# A nanobody against a Micrococcales thioredoxin family protein

The surface this nanobody covered was made mostly of loops, with nonpolar side chains and exposed backbone on offer. It belonged to a thioredoxin family protein from Micrococcales. All structures and outcomes here were computed, and none was tested by experiment.

Target sequence: MSEHTLTVLLVPDCPHAAHALDLAQQALVAIGLNATIETLEINDQAQADRLQFAGSPSFHLDGTDLFPTNSPPAIACRVYPTTAGLSGTPDLRDLTDALNAASH

Starting nanobody: QVQLQESGGGLVQAGGSLRLSCVASGRALSELWNVWFRQAPGKERKFVAAIHGDRTYYAESVKGRFTISRDNAKNTVHLQMNSLKPEDTAVYYCHSYDISENRNYWGKGTQVTVSS

The two are predicted to dock like this:
Amino acid sequence: MSEHTLTVLLVPDCPHAAHALDLAQQALVAIGLNATIETLEINDQAQADRLQFAGSPSFHLDGTDLFPTNSPPAIACRVYPTTAGLSGTPDLRDLTDALNAASH
Amino acid sequence: QVQLQESGGGLVQAGGSLRLSCVASGRALSELWNVWFRQAPGKERKFVAAIHGDRTYYAESVKGRFTISRDNAKNTVHLQMNSLKPEDTAVYYCHSYDISENRNYWGKGTQVTVSS
């Protein structure tokens, strides 16, 4: 059985950090995925470039962004489209769908 | 606090074009994310395009056909829709998002109908 790593990438003082971590936990429970959640703070552009960091928060499963984008790497807030408008975090359904697609 | 009013919807044949406008009052649109969403009958509301600062973003289904732009002097966002398809039929909503306060504003929507 393979263990996965779900990384929540954040800028310092990201106002969405707690909600993003809660969503990550809820999504893993919802699909029954065996994964460790970790956080990674992104605080310089070289790090953002190296990790292809598209803004805070980002969700990477085993190093791959669950919401692929052509946006250049940046130390900035990330926005997610949801059925209720733009948000600083994805809908739980979108995160669970992305996790399912990436882990199977 | 922010009021949004769409205009420019209507009936058009496939292959045609429409230009939607959204006029805002209460705040400058340059301070916000400016977004178009659409909702087809019986479907969820879906993202179409956004503009923030000098960057634009598009749903894959509209890339190359739709163009979002902002006129700061008139506090207006536009959506130029070219090469329209019946699948583009929906109510189009103007949406503004204040990321710093996590606050959403919505217009009432304008109907776009594309006939084959």

Numbering runs sequentially along each chain and follows no antibody scheme. The binder's CDR1, CDR3 and framework lay against a target stretch from Cys77 to Gly88, while CDR2 reached Pro72. Each design made one change to the baseline, the best design up to that point.

## CDR2 and the face against the target loop

The first design put lysine in place of the binder's Arg55, a CDR2 residue that rested on the target's Pro72. The target was predicted to be bound about as well as by the baseline, which stayed as it was. Lysine kept the positive charge but made no lasting contact, so the proline contact probably contributed little.

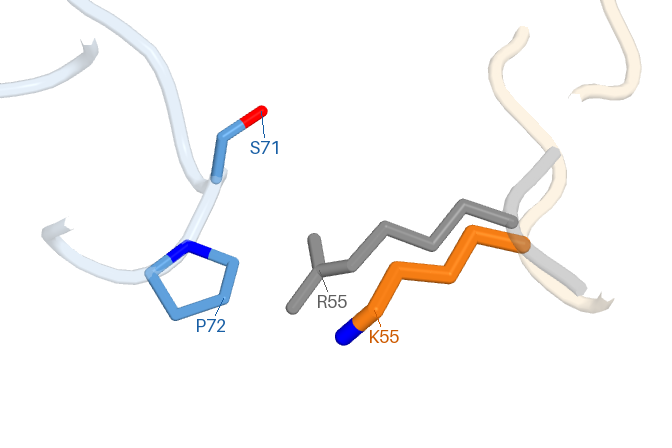
Lysine in place of Arg55 near the target's Ser71 and Pro72, with the old side chain gray, the new one orange and target residues blue. In every panel, a dashed line is a polar contact in that particular model; a bond that most other predictions lack is treated as absent in the text.

Next came arginine in place of Tyr97 in CDR3. The tyrosine lay against the target's Val79, Leu86 and Ser87 and hydrogen-bonded to the backbone of Gly88. Against the baseline, this variant lost heavily on predicted affinity. No reliable binding arrangement emerged, perhaps because a flexible, charged side chain was a poor substitute for a ring against valine and leucine.

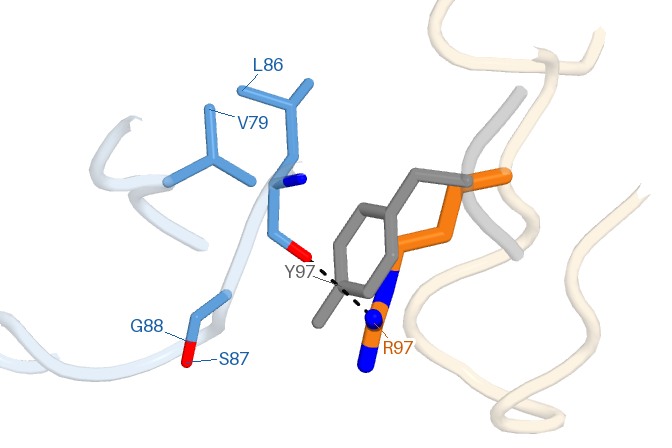
Arginine in place of Tyr97, with the target's Val79, Leu86, Ser87 and Gly88.

Asparagine in place of Tyr97 tested a short, neutral amide at the same site. Predicted affinity fell far below the baseline's, and the pose was again uncertain. Charge alone therefore seemed not to be the trouble: both replacements lacked tyrosine's broad aromatic face.

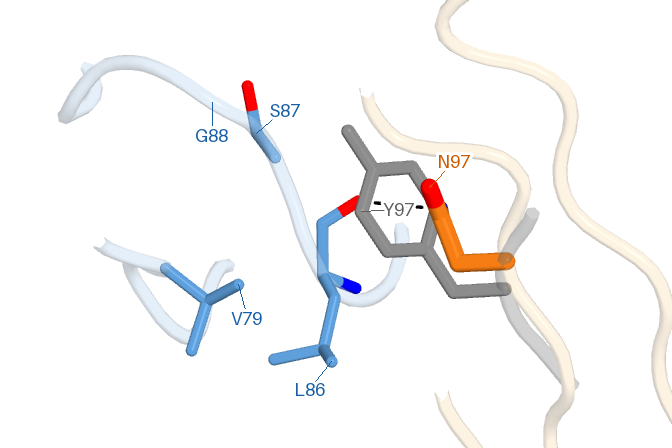
Asparagine in place of Tyr97, beside the target's Val79, Leu86, Ser87 and Gly88.

In CDR2, phenylalanine went in place of Tyr57, which only grazed the target's Ser71. The modelled association was about as strong as the baseline's, and the change was not kept. Phenylalanine brushed the same serine, suggesting that the hydroxyl did little at this edge.

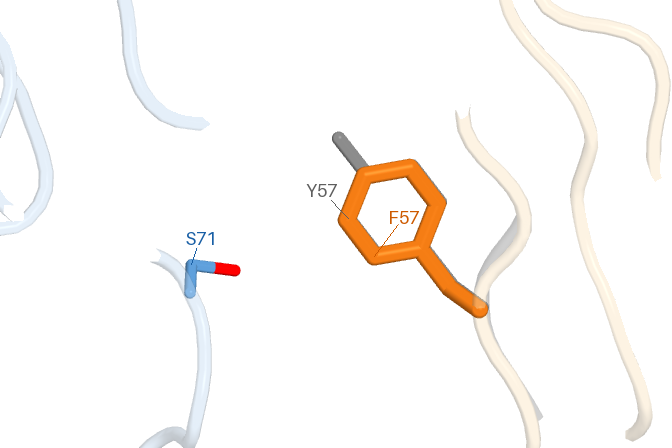
Phenylalanine in place of Tyr57, near the target's Ser71.

Phenylalanine was then tried in place of Val35, a CDR1 residue that packed against the target's Leu86. This change appeared highly unfavorable to predicted binding. The complex could not be placed with confidence; the likeliest reading was that the ring needed more room than was available beside the leucine.

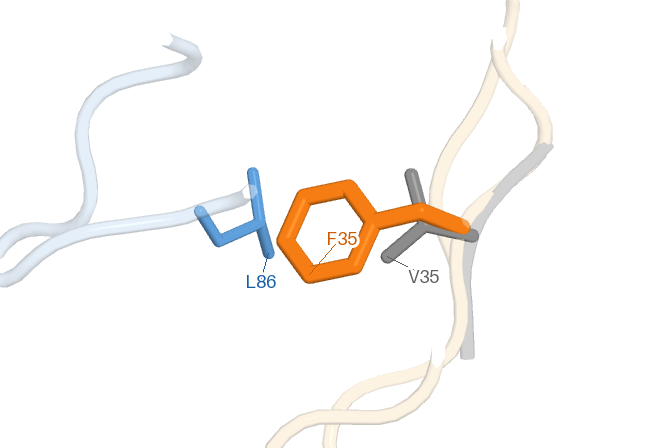
Phenylalanine in place of Val35, laid onto the earlier design's pose beside the target's Leu86.

## Along CDR3

Another design put tryptophan in place of the binder's Ile99, which touched the target's Cys77 and Val79. The target was predicted to be bound better than by the baseline, and this design became the new baseline.

Trp99 gave up Val79 but kept Cys77 and reached the target's Cys14, Pro15, His16 and Ser56. Its backbone hydrogen-bonded to His16, and it made another hydrogen bond to the backbone of Arg78. Elsewhere, the binder's Trp33 picked up Cys77 and its Asn102 settled against His16. The gain plausibly came from the large indole, which offers both a flat packing surface and a hydrogen-bond donor, drawing a second patch of the target into the interface.

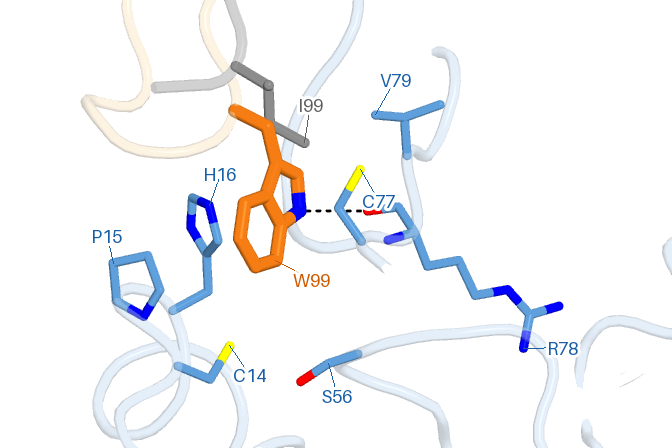
Tryptophan in place of Ile99, with the target's Cys14, Pro15, His16, Ser56, Cys77, Arg78 and Val79.

With Trp99 present, aspartate went in place of Tyr97, whose ring still covered the target's Val79, Leu86 and Ser87. The variant lost to the baseline on predicted affinity by a wide margin and had no dependable pose. A short carboxylate would cover little of that surface and be costly to strip of water.

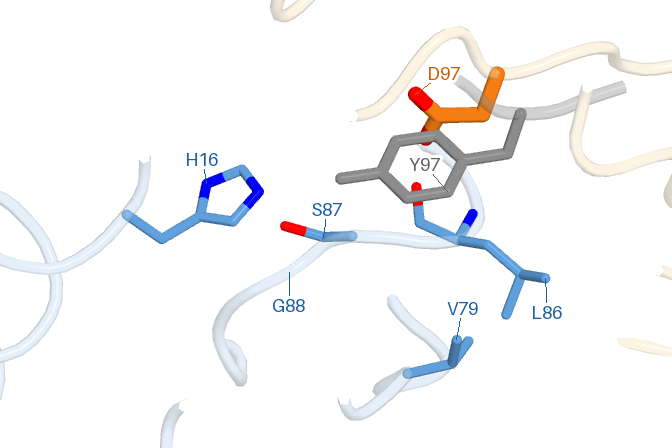
Aspartate in place of Tyr97, with the target's His16, Val79, Leu86, Ser87 and Gly88.

Phenylalanine in place of Tyr97 removed just the hydroxyl from the residue that hydrogen-bonded to the target's Gly88. Predicted affinity held near the baseline's, and tyrosine stayed. Phe97 kept all three packing partners but lost the hydrogen bond, while the binder's Asn102 formed one to the Gly88 backbone. The ring seemed to be what mattered, although Asn102 may have compensated for the hydroxyl.

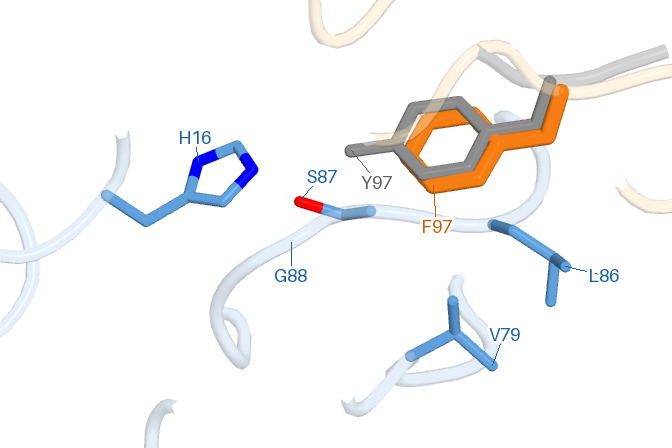
Phenylalanine in place of Tyr97, with the target's His16, Val79, Leu86, Ser87 and Gly88.

Further along CDR3, leucine went in place of Asn102, which leaned on the target's His16. The computed association was much weaker than the baseline's, and no trustworthy pose was found. Leucine is close to asparagine in size but its side chain cannot hydrogen-bond, which may have suited it poorly to a spot near histidine and exposed backbone.

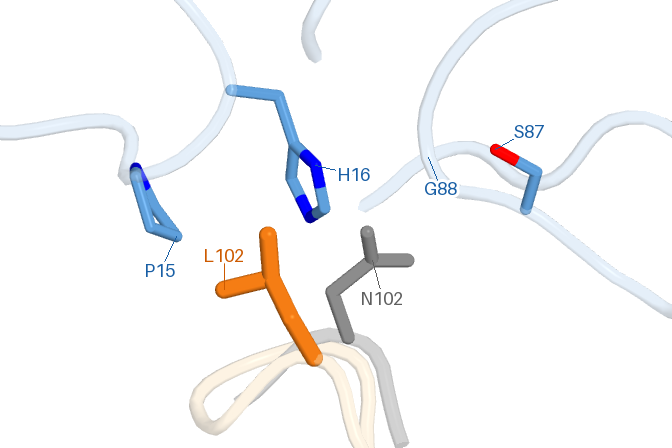
Leucine in place of Asn102, near the target's Pro15, His16, Ser87 and Gly88.

Serine was then put in place of the binder's Asn104, which made only glancing contact with the target's Ala84, Gly85 and Leu86. The change appeared favorable to predicted binding and joined Trp99 in the baseline. Ser104 merely skimmed Ala84 and Leu86, so the contacts did not explain the gain. A smaller side chain may have let the target loop sit more comfortably.

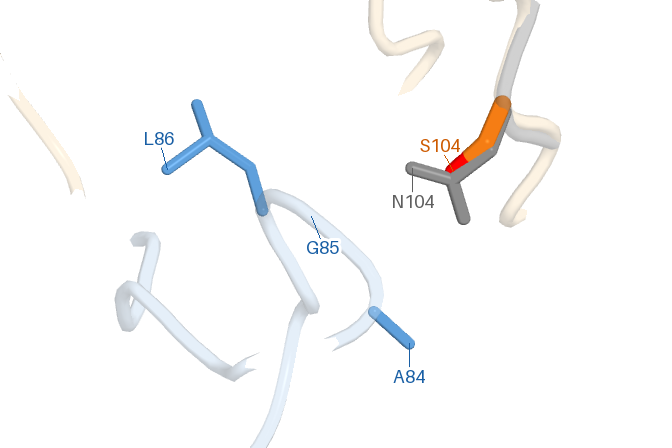
Serine in place of Asn104, beside the target's Ala84, Gly85 and Leu86.

Glutamate in place of Asn102 brought a longer, charged side chain to the contact with the target's His16. The target was expected to be bound about as well as by the baseline, so asparagine remained. Glu102 kept the histidine contact and hydrogen-bonded to Ser87 and the Gly88 backbone, while the binder's Arg55 lost touch with Pro72. The new bonds brought no net gain, possibly because they only repaid the cost of desolvating the charge.

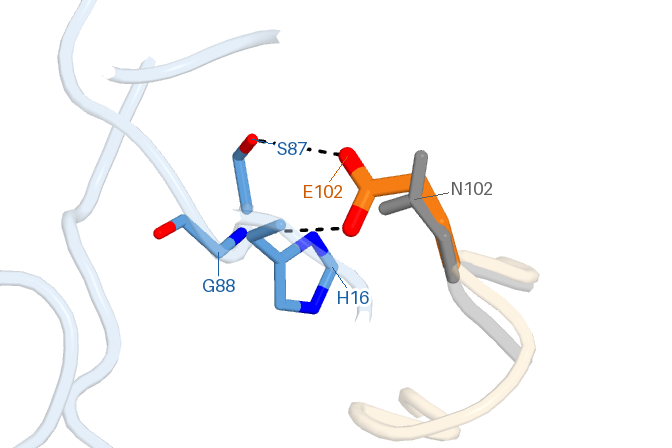
Glutamate in place of Asn102, with the target's His16, Ser87 and Gly88.

## Around Leu86 and the CDR3 rim

In CDR1, threonine went in place of Val35, exchanging a methyl for a hydroxyl at the contact with the target's Leu86. Against the baseline, the variant lost badly on predicted affinity, and its placement was unreliable. Since threonine and valine have nearly the same shape, polarity was the likely problem: the leucine side chain offered the hydroxyl no partner.

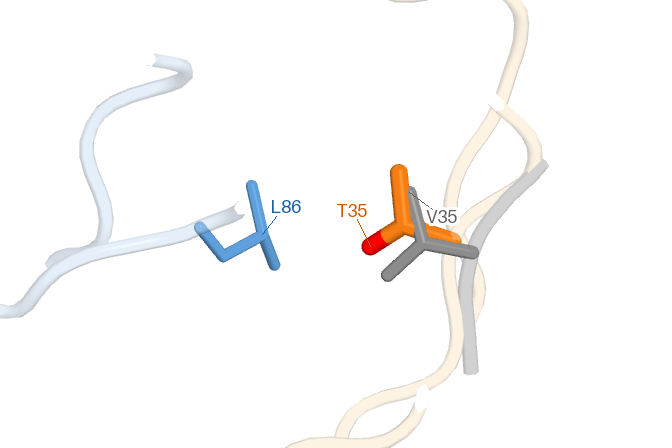
Threonine in place of Val35, laid onto the earlier design's pose beside the target's Leu86.

Tyrosine was tried in place of the binder's Ser104, which lightly touched the target's Ala84 and Leu86. Predicted affinity dropped steeply from the baseline's. Tyr104 did pack against Leu86, so a closer contact was no guarantee of improvement. With serine ahead of both asparagine and tyrosine, this position seemed to prefer little bulk.

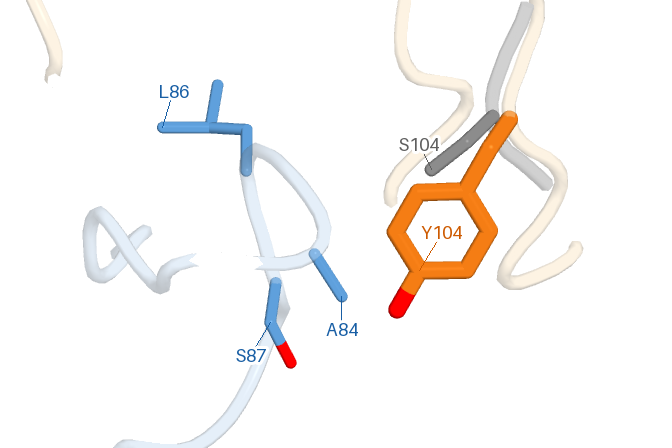
Tyrosine in place of Ser104, with the target's Ala84, Leu86 and Ser87.

Tyrosine also went in place of Asn102, the binder residue resting on the target's His16. The modelled association was far weaker than the baseline's. Tyr102 packed against Pro15 and His16 and hydrogen-bonded to the Pro15 backbone, so its contacts gave no obvious cause. Taken with leucine and glutamate, it suggested that the site accepted slim polar side chains but not largely hydrophobic ones.

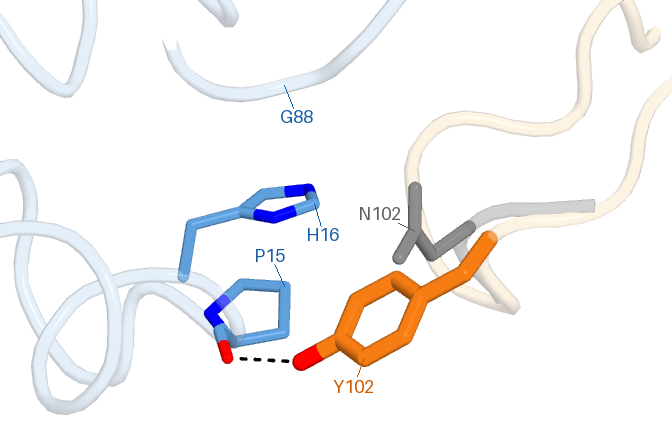
Tyrosine in place of Asn102, with the target's Pro15, His16 and Gly88.

Alanine in place of Val35 shortened the binder's side chain facing the target's Leu86. The change appeared to favor predicted binding and was carried into the baseline. Ala35 still touched the leucine, and the binder's framework Phe37 now reached it too, while its Glu44 lost contact with the target's Thr83. Leu86 may have settled deeper into the space left by valine. A small, nonpolar site would also account for the results with phenylalanine and threonine.

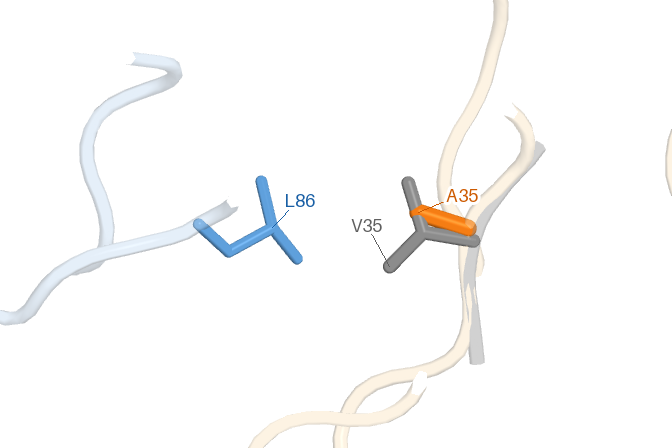
Alanine in place of Val35, beside the target's Leu86.

In CDR2, valine went in place of Ala50, which just brushed the target's Leu86. The target was predicted to be bound less well than by the baseline. Val50 touched the leucine no more firmly, and the binder's Trp33 lost its contact with it. The extra methyl groups may have disturbed the packing around Leu86.

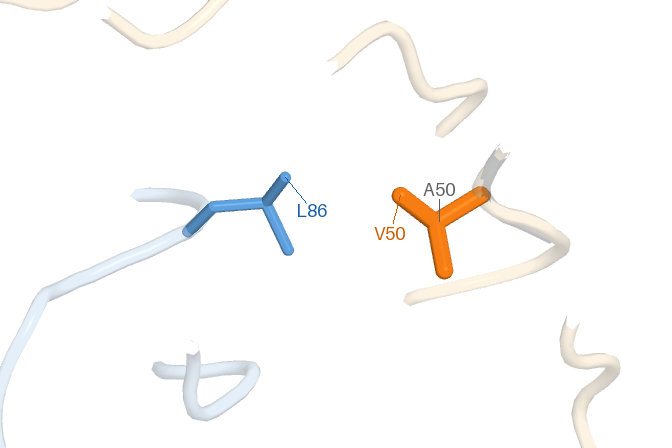
Valine in place of Ala50, near the target's Leu86.

Asparagine in place of Tyr97 was revisited with Ala35, Trp99 and Ser104 present; the tyrosine still met the target's Val79, Leu86, Ser87 and Gly88. The variant lost decisively to the baseline on predicted affinity. Asn97 packed on Leu86 and hydrogen-bonded to its backbone but missed the other three. The binder's Trp33 also lost Cys77, and Trp99 no longer packed on Ser56, suggesting that the ring had helped position its neighbors.

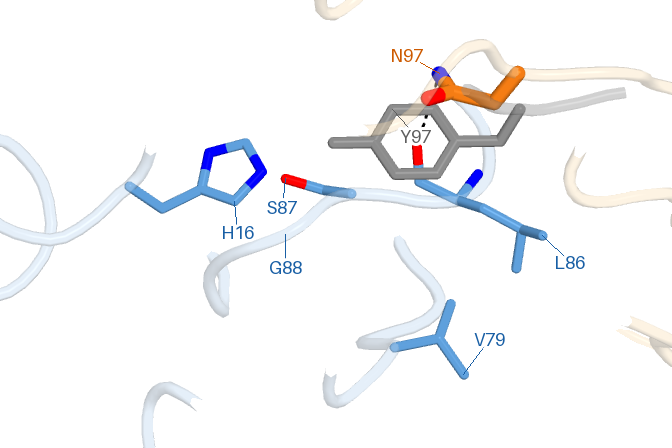
Asparagine in place of Tyr97, shown with the target's His16, Val79, Leu86, Ser87 and Gly88.

## The whole interface

The best design carried alanine in place of Val35, tryptophan in place of Ile99 and serine in place of Asn104. It was predicted to bind far better than the starting nanobody, with a confidently modelled interface.

Final nanobody: QVQLQESGGGLVQAGGSLRLSCVASGRALSELWNAWFRQAPGKERKFVAAIHGDRTYYAESVKGRFTISRDNAKNTVHLQMNSLKPEDTAVYYCHSYDWSENRSYWGKGTQVTVSS

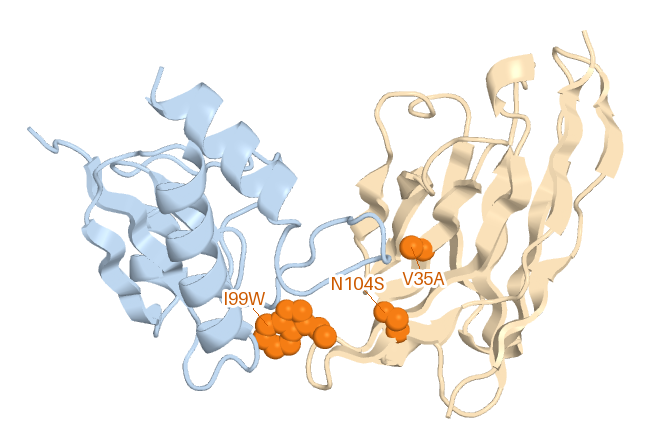
The final complex, with the target pale blue, the binder pale orange and side chains that differ from the start as orange spheres.

The predictions favored a binder that enclosed the target's Leu86, here with Trp33, Ala35, Phe37, Phe47, His95 and Tyr97. His95 also hydrogen-bonded to the leucine's backbone, and Trp106 covered the adjacent Gly85. Of these binder positions, only 35 and 97 were varied. Position 97 called for an aromatic ring across Val79, Leu86 and Ser87, either tyrosine or phenylalanine. Tryptophan at 99 carried the second patch, spanning the target's Cys14, Pro15, His16, Ser56 and Cys77.

Around those rings, the predictions favored restraint: alanine at binder positions 35 and 50, serine at 104, and a polar asparagine or glutamate at 102. Conservative changes at 55 and 57 made little difference. The things to avoid were bulk or polarity at 35, added bulk at 50 or 104, leucine or tyrosine at 102, and a charged or small polar residue in place of the ring at 97.